# Side-chain changes in a minibinder directed at a Paenibacillus LytTR family transcriptional regulator

Target, the LytTR family regulator (possibly a single domain of it): MMMTVLKLCADGSTELACISLLDVDYMEIEGRKIVYHVDQAKYRHISTLSELEEHLAAQGFDMLDKTNLVNLNRVASFDDTQGKVYFQDPVTSSSKYATVALIKQKLIRREMLHSAAAHIREILKRIKLNELKQRIMEF

Starting binder, 89 residues: SIDLEKLRKLKAELEEVAEAVKNGDITFYGFILLDKIKDVKEYLPPEELQEIMREWKAGLEEGKTEEERRQAVINTVEEVLEKVEEILQ

In silico complex, binder last:
């Protein structure tokens, strides 16, 4: 019985880990979070999107709005009028979506002007690359 | 005096980035590299580091394919490693 958790490292950092519940010695509550004790190691339950983002960014996840964490590899379309990304194309009345913050919508529209035929996944990737370029320039 | 033990640890971390970026997300590892460069900044001559950063930005701008842009990240981390190795010798 496997569970994805955060290993609490001695230096105060955390690492994504997978543990077996059969190996857990005991659990307890620390600071309103479930903590799992396995031998001399300590693991914490994952409970926030920010914790997940820190560890899933390399897999293509990004926050498109303050309340979501979106797998950008699964985005199929963007509704520019309502500021939503969808995970299927064509979109139907039952299609699930994630909201996009206004500042990111503005960036998407700007990139669409430069690459009108580009798929939304490529546009989102380019936005992240441009953010990196800006950070390098500001160094 | 220079904290050589800390610098050796930073060198190892940069080597990990150099290896990981070969098959990883270039934007994610670009942000990681930028953080590591901030950590080594105090050990490197400022003029040399600024030239490395200009070359990085130029390489990302000029890259027409994802692989050309990946090479820009690889080149940057390798240049930083060369400077760190010069200090450790």
């Amino acid at each position: 019985m496997m569970m994805t958790v955060l290993k609490l490292c001695a230096d105060g950092s955390t690492e994504l880990a997978c543990i077996s519940l059969l190996d857990v010695d005991y659990m307890e509550i620390e600071g309103r979070k479930i903590v799992y004790h396995v031998d001399q190691a300590k693991y914490r339950h994952i409970s926030t999107l920010s914790e997940l983002e820190e560890h899933l960014a390399a897999q293509g996840f990004d926050m498109l709005d303050k309340t979501n964490l979106v797998n950008l590899n699964r985005v199929a379309s963007f509704d520019d009028t309502q500021g939503k990304v969808y995970f299927q194309d064509p979109v139907t009345s039952s299609s699930k979506y994630a909201t996009v913050a206004l500042i990111k919508q503005k960036l998407i529209r700007r990139e669409m002007l430069h690459s009108a035929a580009a798929h939304i996944r490529e546009i989102l990737k380019r936005i992240k690359l441009n953010e990196l370029k800006q950070r390098i320039m500001e160094f | 005096s220079i904290d050589l033990e800390k610098l050796r640890k930073l060198k190892a971390e940069l080597e990990e980035v150099a290896e990981a970026v070969k098959n990883g997300d270039i934007t994610f590892y670009g942000f990681i590299l930028l953080d590591k460069i901030k950590d080594v900044k105090e050990y490197l001559p400022p003029e040399e580091l600024q030239e490395i950063m200009r070359e990085w930005k130029a390489g990302l701008e000029e890259g027409k394919t994802e692989e050309e842009r990946r090479q820009a990240v690889i080149n940057t981390v390798e240049e930083v490693l060369e400077k760190v190795e010069e200090i450790l010798q």

The starting site comprised the target's C-terminal stretch from Lys128 to Phe139, mostly helical, together with its Ala57 and Ala58. Binder helices 2 and 3 covered the target's nonpolar Leu132, Ile136, Met137 and Phe139, which lay among its charged Lys128, Glu131, Lys133 and Arg135. All structures and outcomes here reflect a computational model's picture of the interface, and none was measured experimentally. Each design was made by changing binder residues in the best sequence so far, termed the working design, and was compared with it.

Design 1. Leu34Met/Glu61Phe changed a helix 2 leucine lying against target Arg135 and Phe139, and a helix 3 glutamate salt-bridged to target Lys133. Predicted affinity fell. Met34 kept the leucine's partners and added target Ile136, but Phe61 only grazed target Met137, and binder Lys38 and Lys41 lost contact with target Phe139. These losses and the missing salt bridge probably outweighed the new packing.

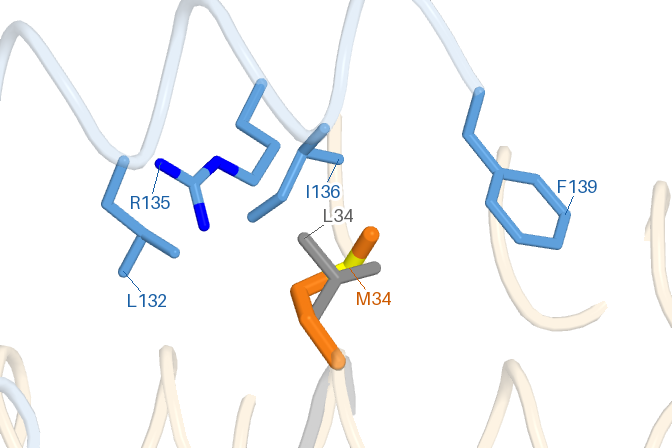
Leu34Met near target Leu132, Arg135, Ile136 and Phe139, with the earlier binder superposed on the new pose (old side chain gray, new orange, target residues blue). Each close-up shows one of several predicted models, with close polar atoms joined by dashes; the discussion ignores those that don't recur across predictions.

Design 2. Phe28Gly/Phe31His replaced two helix 2 rings, the first resting on target Ala57 and Ala58, the second on target Glu131, Leu132 and Arg135. Predicted affinity rose, and this became the working design. His31 still packed against the target helix while hydrogen-bonding to its Arg135 and the backbone of its Lys128. Gly28 made little contact, but binder Tyr29 reached target Ala58 and binder Lys9 reached target Asp11. A polar ring may suit this charged surface, and less bulk at 28 may have allowed a closer fit; neither change was tested alone.

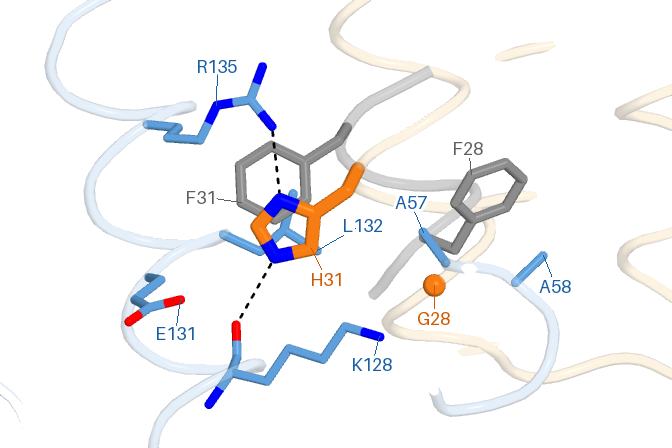
Phe28Gly/Phe31His with target Ala57, Ala58, Lys128, Glu131, Leu132 and Arg135.

Design 3. In Gly30Asn/Gln50His, the helix 2 glycine had lightly touched target Leu132, while the helix 3 glutamine had no consistent partner. The pair was expected to hurt binding severely. The binder could not be placed reliably, possibly because position 30 had no room for a side chain.

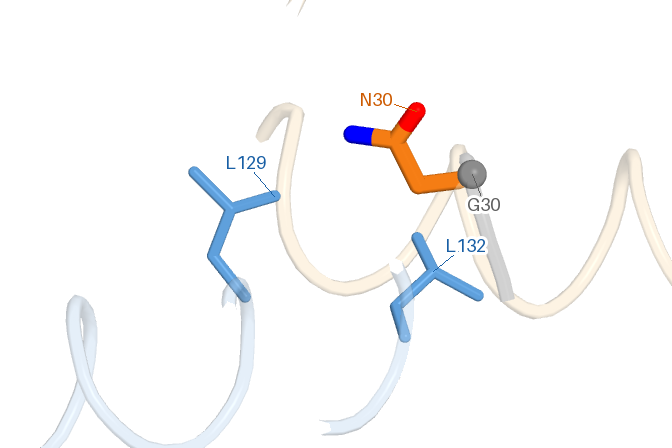
Gly30Asn beside target Leu129 and Leu132.

Design 4. Leu49Val/Arg69Pro altered a helix 3 contact with target Phe139 and a helix 4 contact with target Leu129. Predicted affinity declined. Val49 retained its partner, whereas Pro69 had none, and binder His31 lost both its packing and its hydrogen bond to target Lys128. Proline lacks a backbone amide hydrogen and may have disturbed helix 4, although the shorter valine could also have contributed.

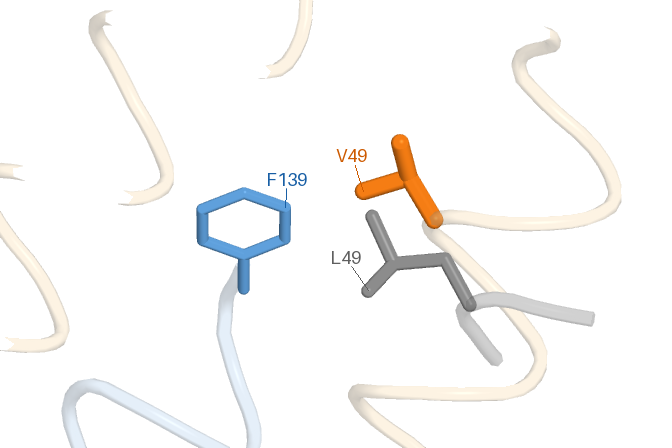
Leu49Val beside target Phe139.

Design 5. Gly28Met/Met53Asp replaced a glycine that skimmed target Ala57, Ala58 and Lys128, and a helix 3 methionine seated against target Ile136 and Phe139. Predicted affinity fell sharply, and no dependable complex emerged. Burying a carboxylate against nonpolar residues is costly and was a likely cause, perhaps compounded by renewed bulk at 28.

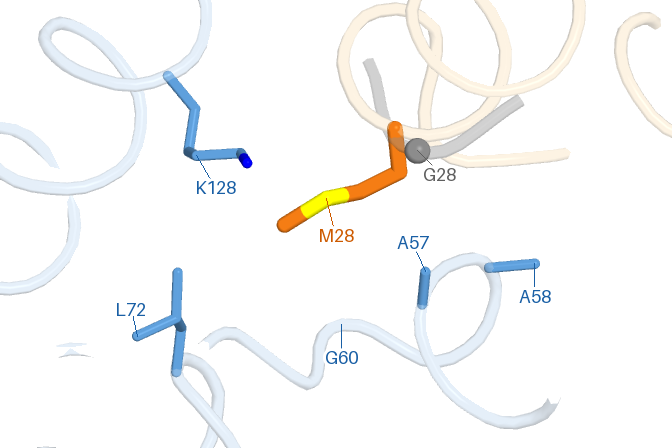
Gly28Met with target Ala57, Ala58, Gly60, Leu72 and Lys128.

Design 6. Leu34Ala/Gln50Glu changed the leucine, which now contacted target Arg135, Ile136 and Phe139, along with the unengaged glutamine. This combination was expected to hurt. Ala34 only brushed the target, Glu50 found no partner, and binder Lys41 and Leu49 came away from target Phe139. Alanine was probably too small to support the packing around that ring.

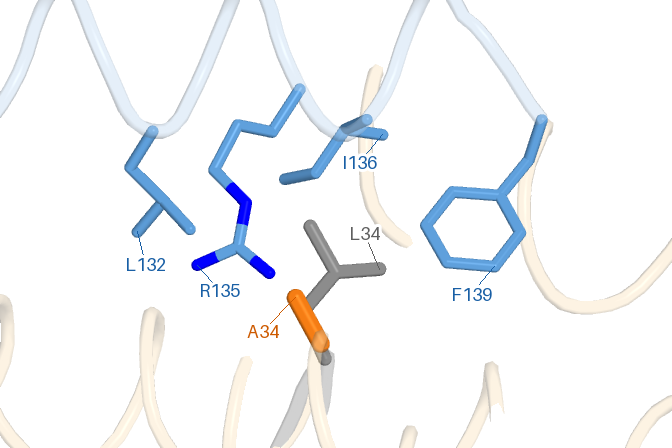
Leu34Ala with target Leu132, Arg135, Ile136 and Phe139.

Design 7. Gly30Phe/Trp56Val involved the glycine next to target Leu132 and a helix 3 tryptophan covering target Leu132 and Ile136. A large fall in predicted affinity followed. The binder's placement was too uncertain to assign contacts. Crowding at 30, loss of the broad indole surface at 56, or both could account for the result.

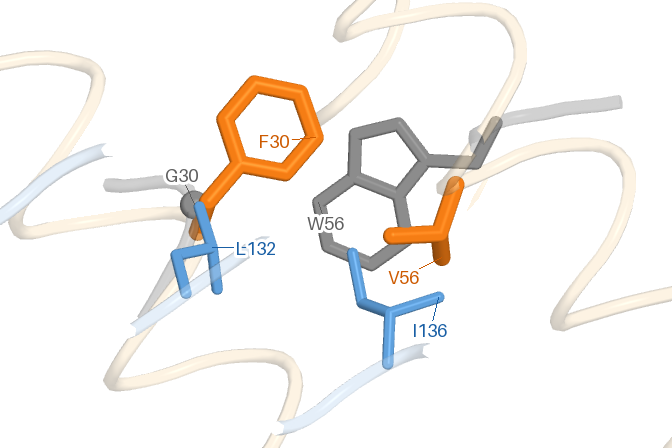
Gly30Phe/Trp56Val with target Leu132 and Ile136.

Design 8. Asp25Arg/Thr27Glu changed a loop aspartate in marginal contact with target Ala58 and Gly60, and a helix 2 threonine against target Lys128 and Leu129. Predicted affinity was essentially unchanged, and the pair was not kept. Arg25 met target Gln59 and Gly60 and hydrogen-bonded to target Asn73, while Glu27 added target Lys125 to the threonine's partners. Such peripheral polar contacts may have done little more than replace interactions with water.

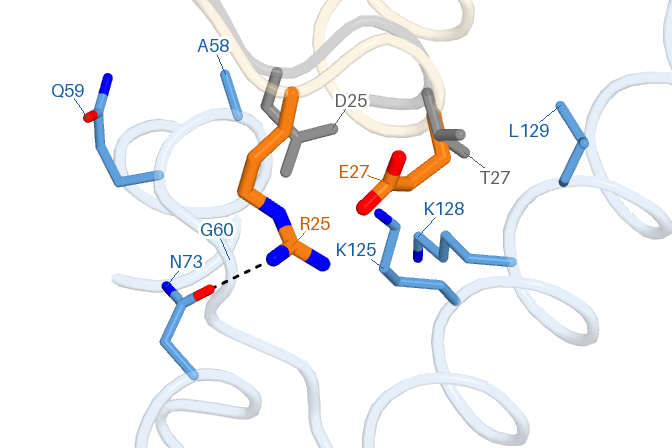
Asp25Arg/Thr27Glu with target Ala58, Gln59, Gly60, Asn73, Lys125, Lys128 and Leu129.

Design 9. Thr27Tyr/His31Trp replaced the same threonine and the histidine hydrogen-bonded to target Lys128 and Arg135. Predicted affinity dropped. Tyr27 extended to target Lys125, and Trp31 lay against target Glu131, Leu132 and Arg135, but both hydrogen bonds disappeared, as did a salt bridge from binder Asp35 to target Arg135. Added aromatic surface apparently did not compensate for this polar network.

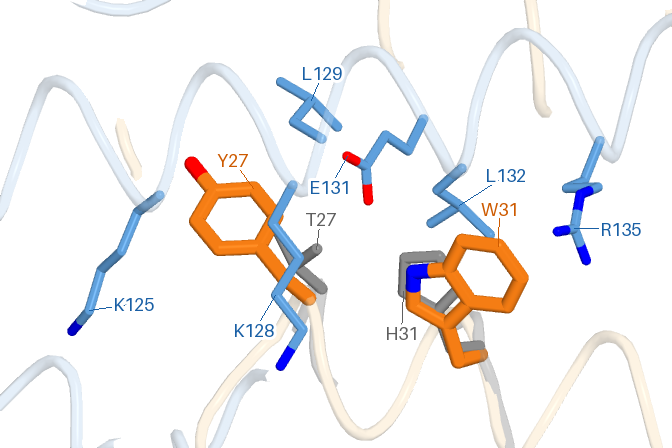
Thr27Tyr/His31Trp with target Lys125, Lys128, Leu129, Glu131, Leu132 and Arg135.

Design 10. Lys38Leu/Lys41Tyr exchanged two helix 2 lysines that touched target Phe139, with Lys38 also near the like-charged target Arg135. The changes were expected to hurt greatly, and the model gave no trustworthy arrangement. The earlier contacts did not readily explain this. One possibility is that flexible lysines could line the ring while keeping their tips in water, a role the replacements could not fill.

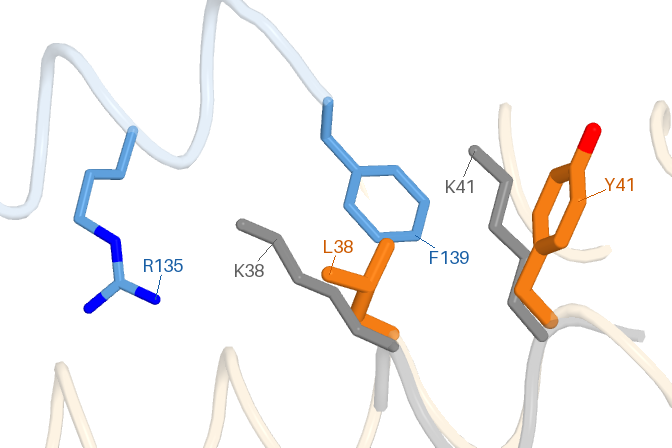
Lys38Leu/Lys41Tyr superposed on the earlier design's pose, with target Arg135 and Phe139.

Design 11. Met53Asn/Leu60Asp altered two helix 3 residues. The methionine had contacted target Ile136 and Phe139, and the leucine had lain against target Lys133, also hydrogen-bonding to it through the binder backbone. Predicted affinity fell steeply, leaving the binding geometry unresolved. As in design 5, short polar side chains probably spoiled the nonpolar face of helix 3, despite the positive target lysine nearby.

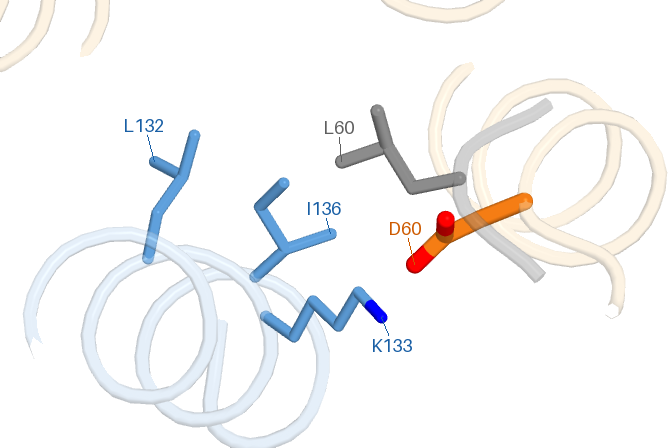
Leu60Asp superposed on the earlier design's pose, with target Leu132, Lys133 and Ile136.

Design 12. Lys41Val/Lys57Val replaced lysines resting on target Phe139 (from helix 2) and target Met137 (from helix 3). The loss of predicted affinity was large, and no contacts could be assigned with confidence. Valine has less reach than lysine and is less favorable in helices, so both packing and helix stability may have suffered.

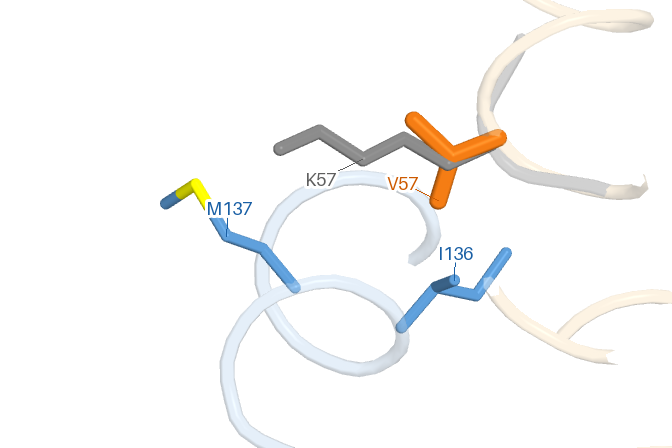
Lys57Val superposed on the earlier design's pose, with target Ile136 and Met137.

Design 13. Tyr29Leu/Gly30Leu changed helix 2 neighbors, the tyrosine against target Ala58 and the glycine just reaching target Leu132. Together they were expected to hurt badly. Once more, a design with a side chain at 30 had no well-defined docking position. The shared result for asparagine, phenylalanine and leucine suggested a limit on size, although each came with a second change.

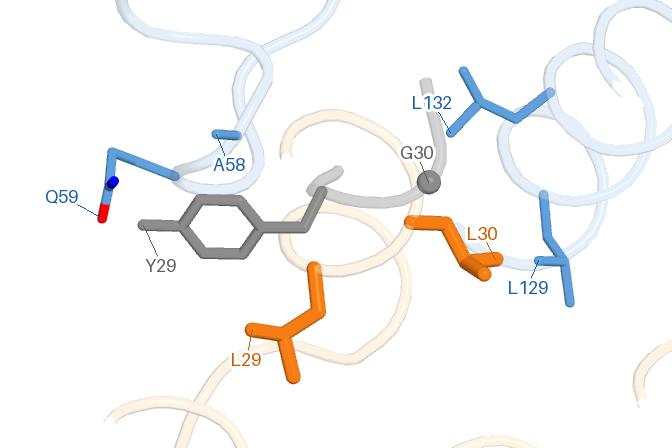
Tyr29Leu/Gly30Leu with target Ala58, Gln59, Leu129 and Leu132.

Design 14. Glu13Gln/Glu16Lys replaced two helix 1 glutamates, neither in regular contact with the target. Predicted affinity rose, and both changes entered the working design. Gln13 packed against target Asp11 and Ser13 and hydrogen-bonded to that aspartate's backbone, while Lys16 formed salt bridges with target Asp11 and Glu15. A few contacts elsewhere lapsed, including that of binder Arg69 with target Leu129. Exchanging two negative charges for an amide and a positive charge likely let helix 1 engage this acidic patch, though their separate contributions were not resolved.

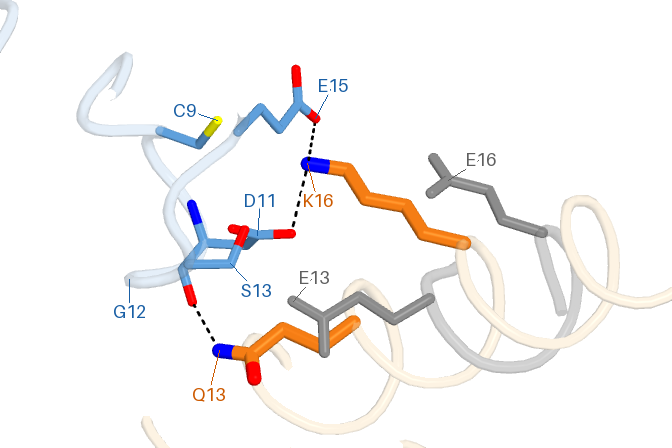
Glu13Gln/Glu16Lys with target Cys9, Asp11, Gly12, Ser13 and Glu15.

Design 15. Leu4Tyr/Glu42Pro changed residues in helices 1 and 2 that had no persistent target partners. Predicted affinity held about level, and the working design stayed as it was. Neither new residue engaged the target, which probably explained why even a proline was tolerated.

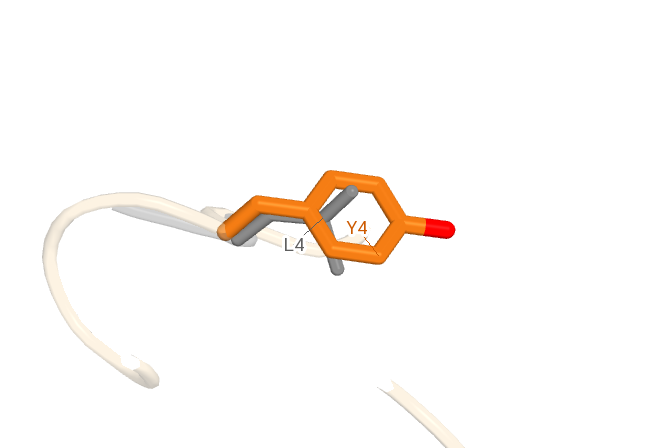
Leu4Tyr, with no target residue near enough to be drawn.

Design 16. Asp25Ser/Tyr29Ile altered two residues that both now rested on target Ala58. The pair was expected neither to help nor to hurt appreciably and was not carried forward. Both replacements kept that contact, and Ser25 added a hydrogen bond between its own backbone and the alanine's. Consistent with design 8, this edge of the interface seemed to accept varied side chains.

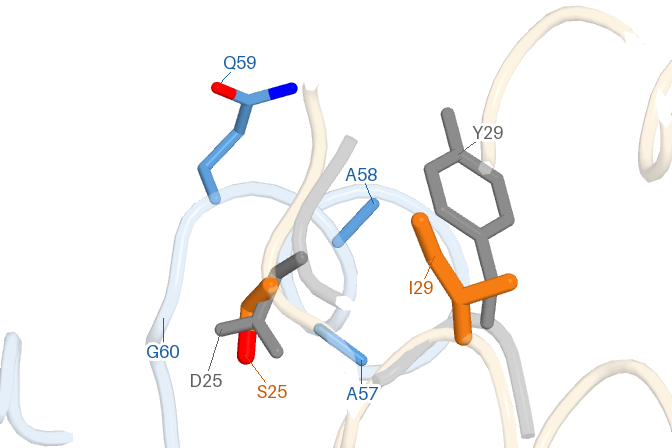
Asp25Ser/Tyr29Ile with target Ala57, Ala58, Gln59 and Gly60.

Design 17. Gln13Glu/His31Phe restored two starting residues, replacing the glutamine hydrogen-bonded to target Asp11 and the histidine hydrogen-bonded to target Lys128 and Arg135. Predicted affinity fell. Glu13 put a negative charge beside target Asp11. Phe31 packed against the target helix without hydrogen bonds, and binder Asp35 lost its salt bridge to target Arg135, as it had in design 9. Charge repulsion and the loss of these polar links were both plausible causes.

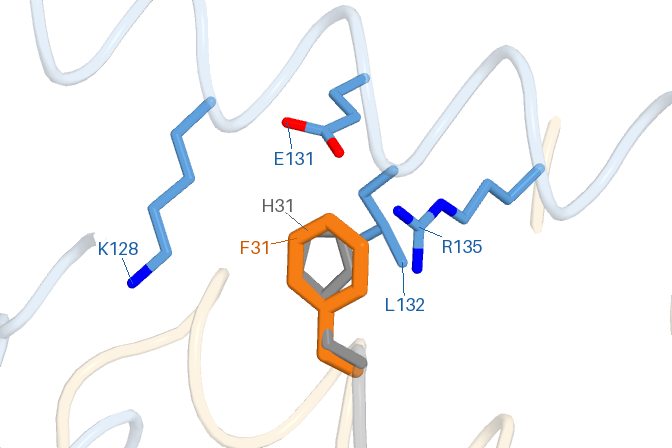
His31Phe with target Lys128, Glu131, Leu132 and Arg135.

The best overall was design 14, which carried Glu13Gln/Glu16Lys/Phe28Gly/Phe31His. Its interface was modelled with confidence, and its predicted affinity was far above that of the starting binder.

Final binder: SIDLEKLRKLKAQLEKVAEAVKNGDITGYGHILLDKIKDVKEYLPPEELQEIMREWKAGLEEGKTEEERRQAVINTVEEVLEKVEEILQ

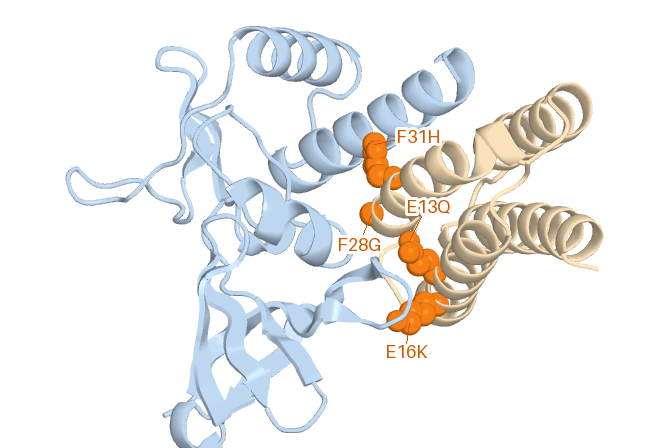
The whole final complex, with the target pale blue, the binder pale orange and side chains that differ from the start as orange spheres.

The predictions favored a binder that combined nonpolar packing on the target's C-terminal stretch with matched polar groups beside it. Binder Leu34, Ile37, Leu49, Met53, Trp56 and Leu60 covered target Leu132, Ile136 and Phe139, while long lysines at binder positions 38, 41 and 57 lined target Phe139 and Met137. On helix 2, the preferred combination was glycine at 28 and 30 with a compact hydrogen-bonding histidine at 31, accompanied by the salt bridge from Asp35 to target Arg135. On helix 1, a neutral amide at 13 and a positive charge at 16 complemented target Asp11 and Glu15.

The predictions disfavored designs with a side chain at binder position 30, phenylalanine or tryptophan at 31, smaller residues at 34 or 56, short polar residues at 53 or 60, hydrophobic replacements for those three lysines, or acids facing the target's acidic patch. Changes at 4, 25 and 42 made little predicted difference. Because every change was made as part of a pair, these preferences for individual positions remained inferences.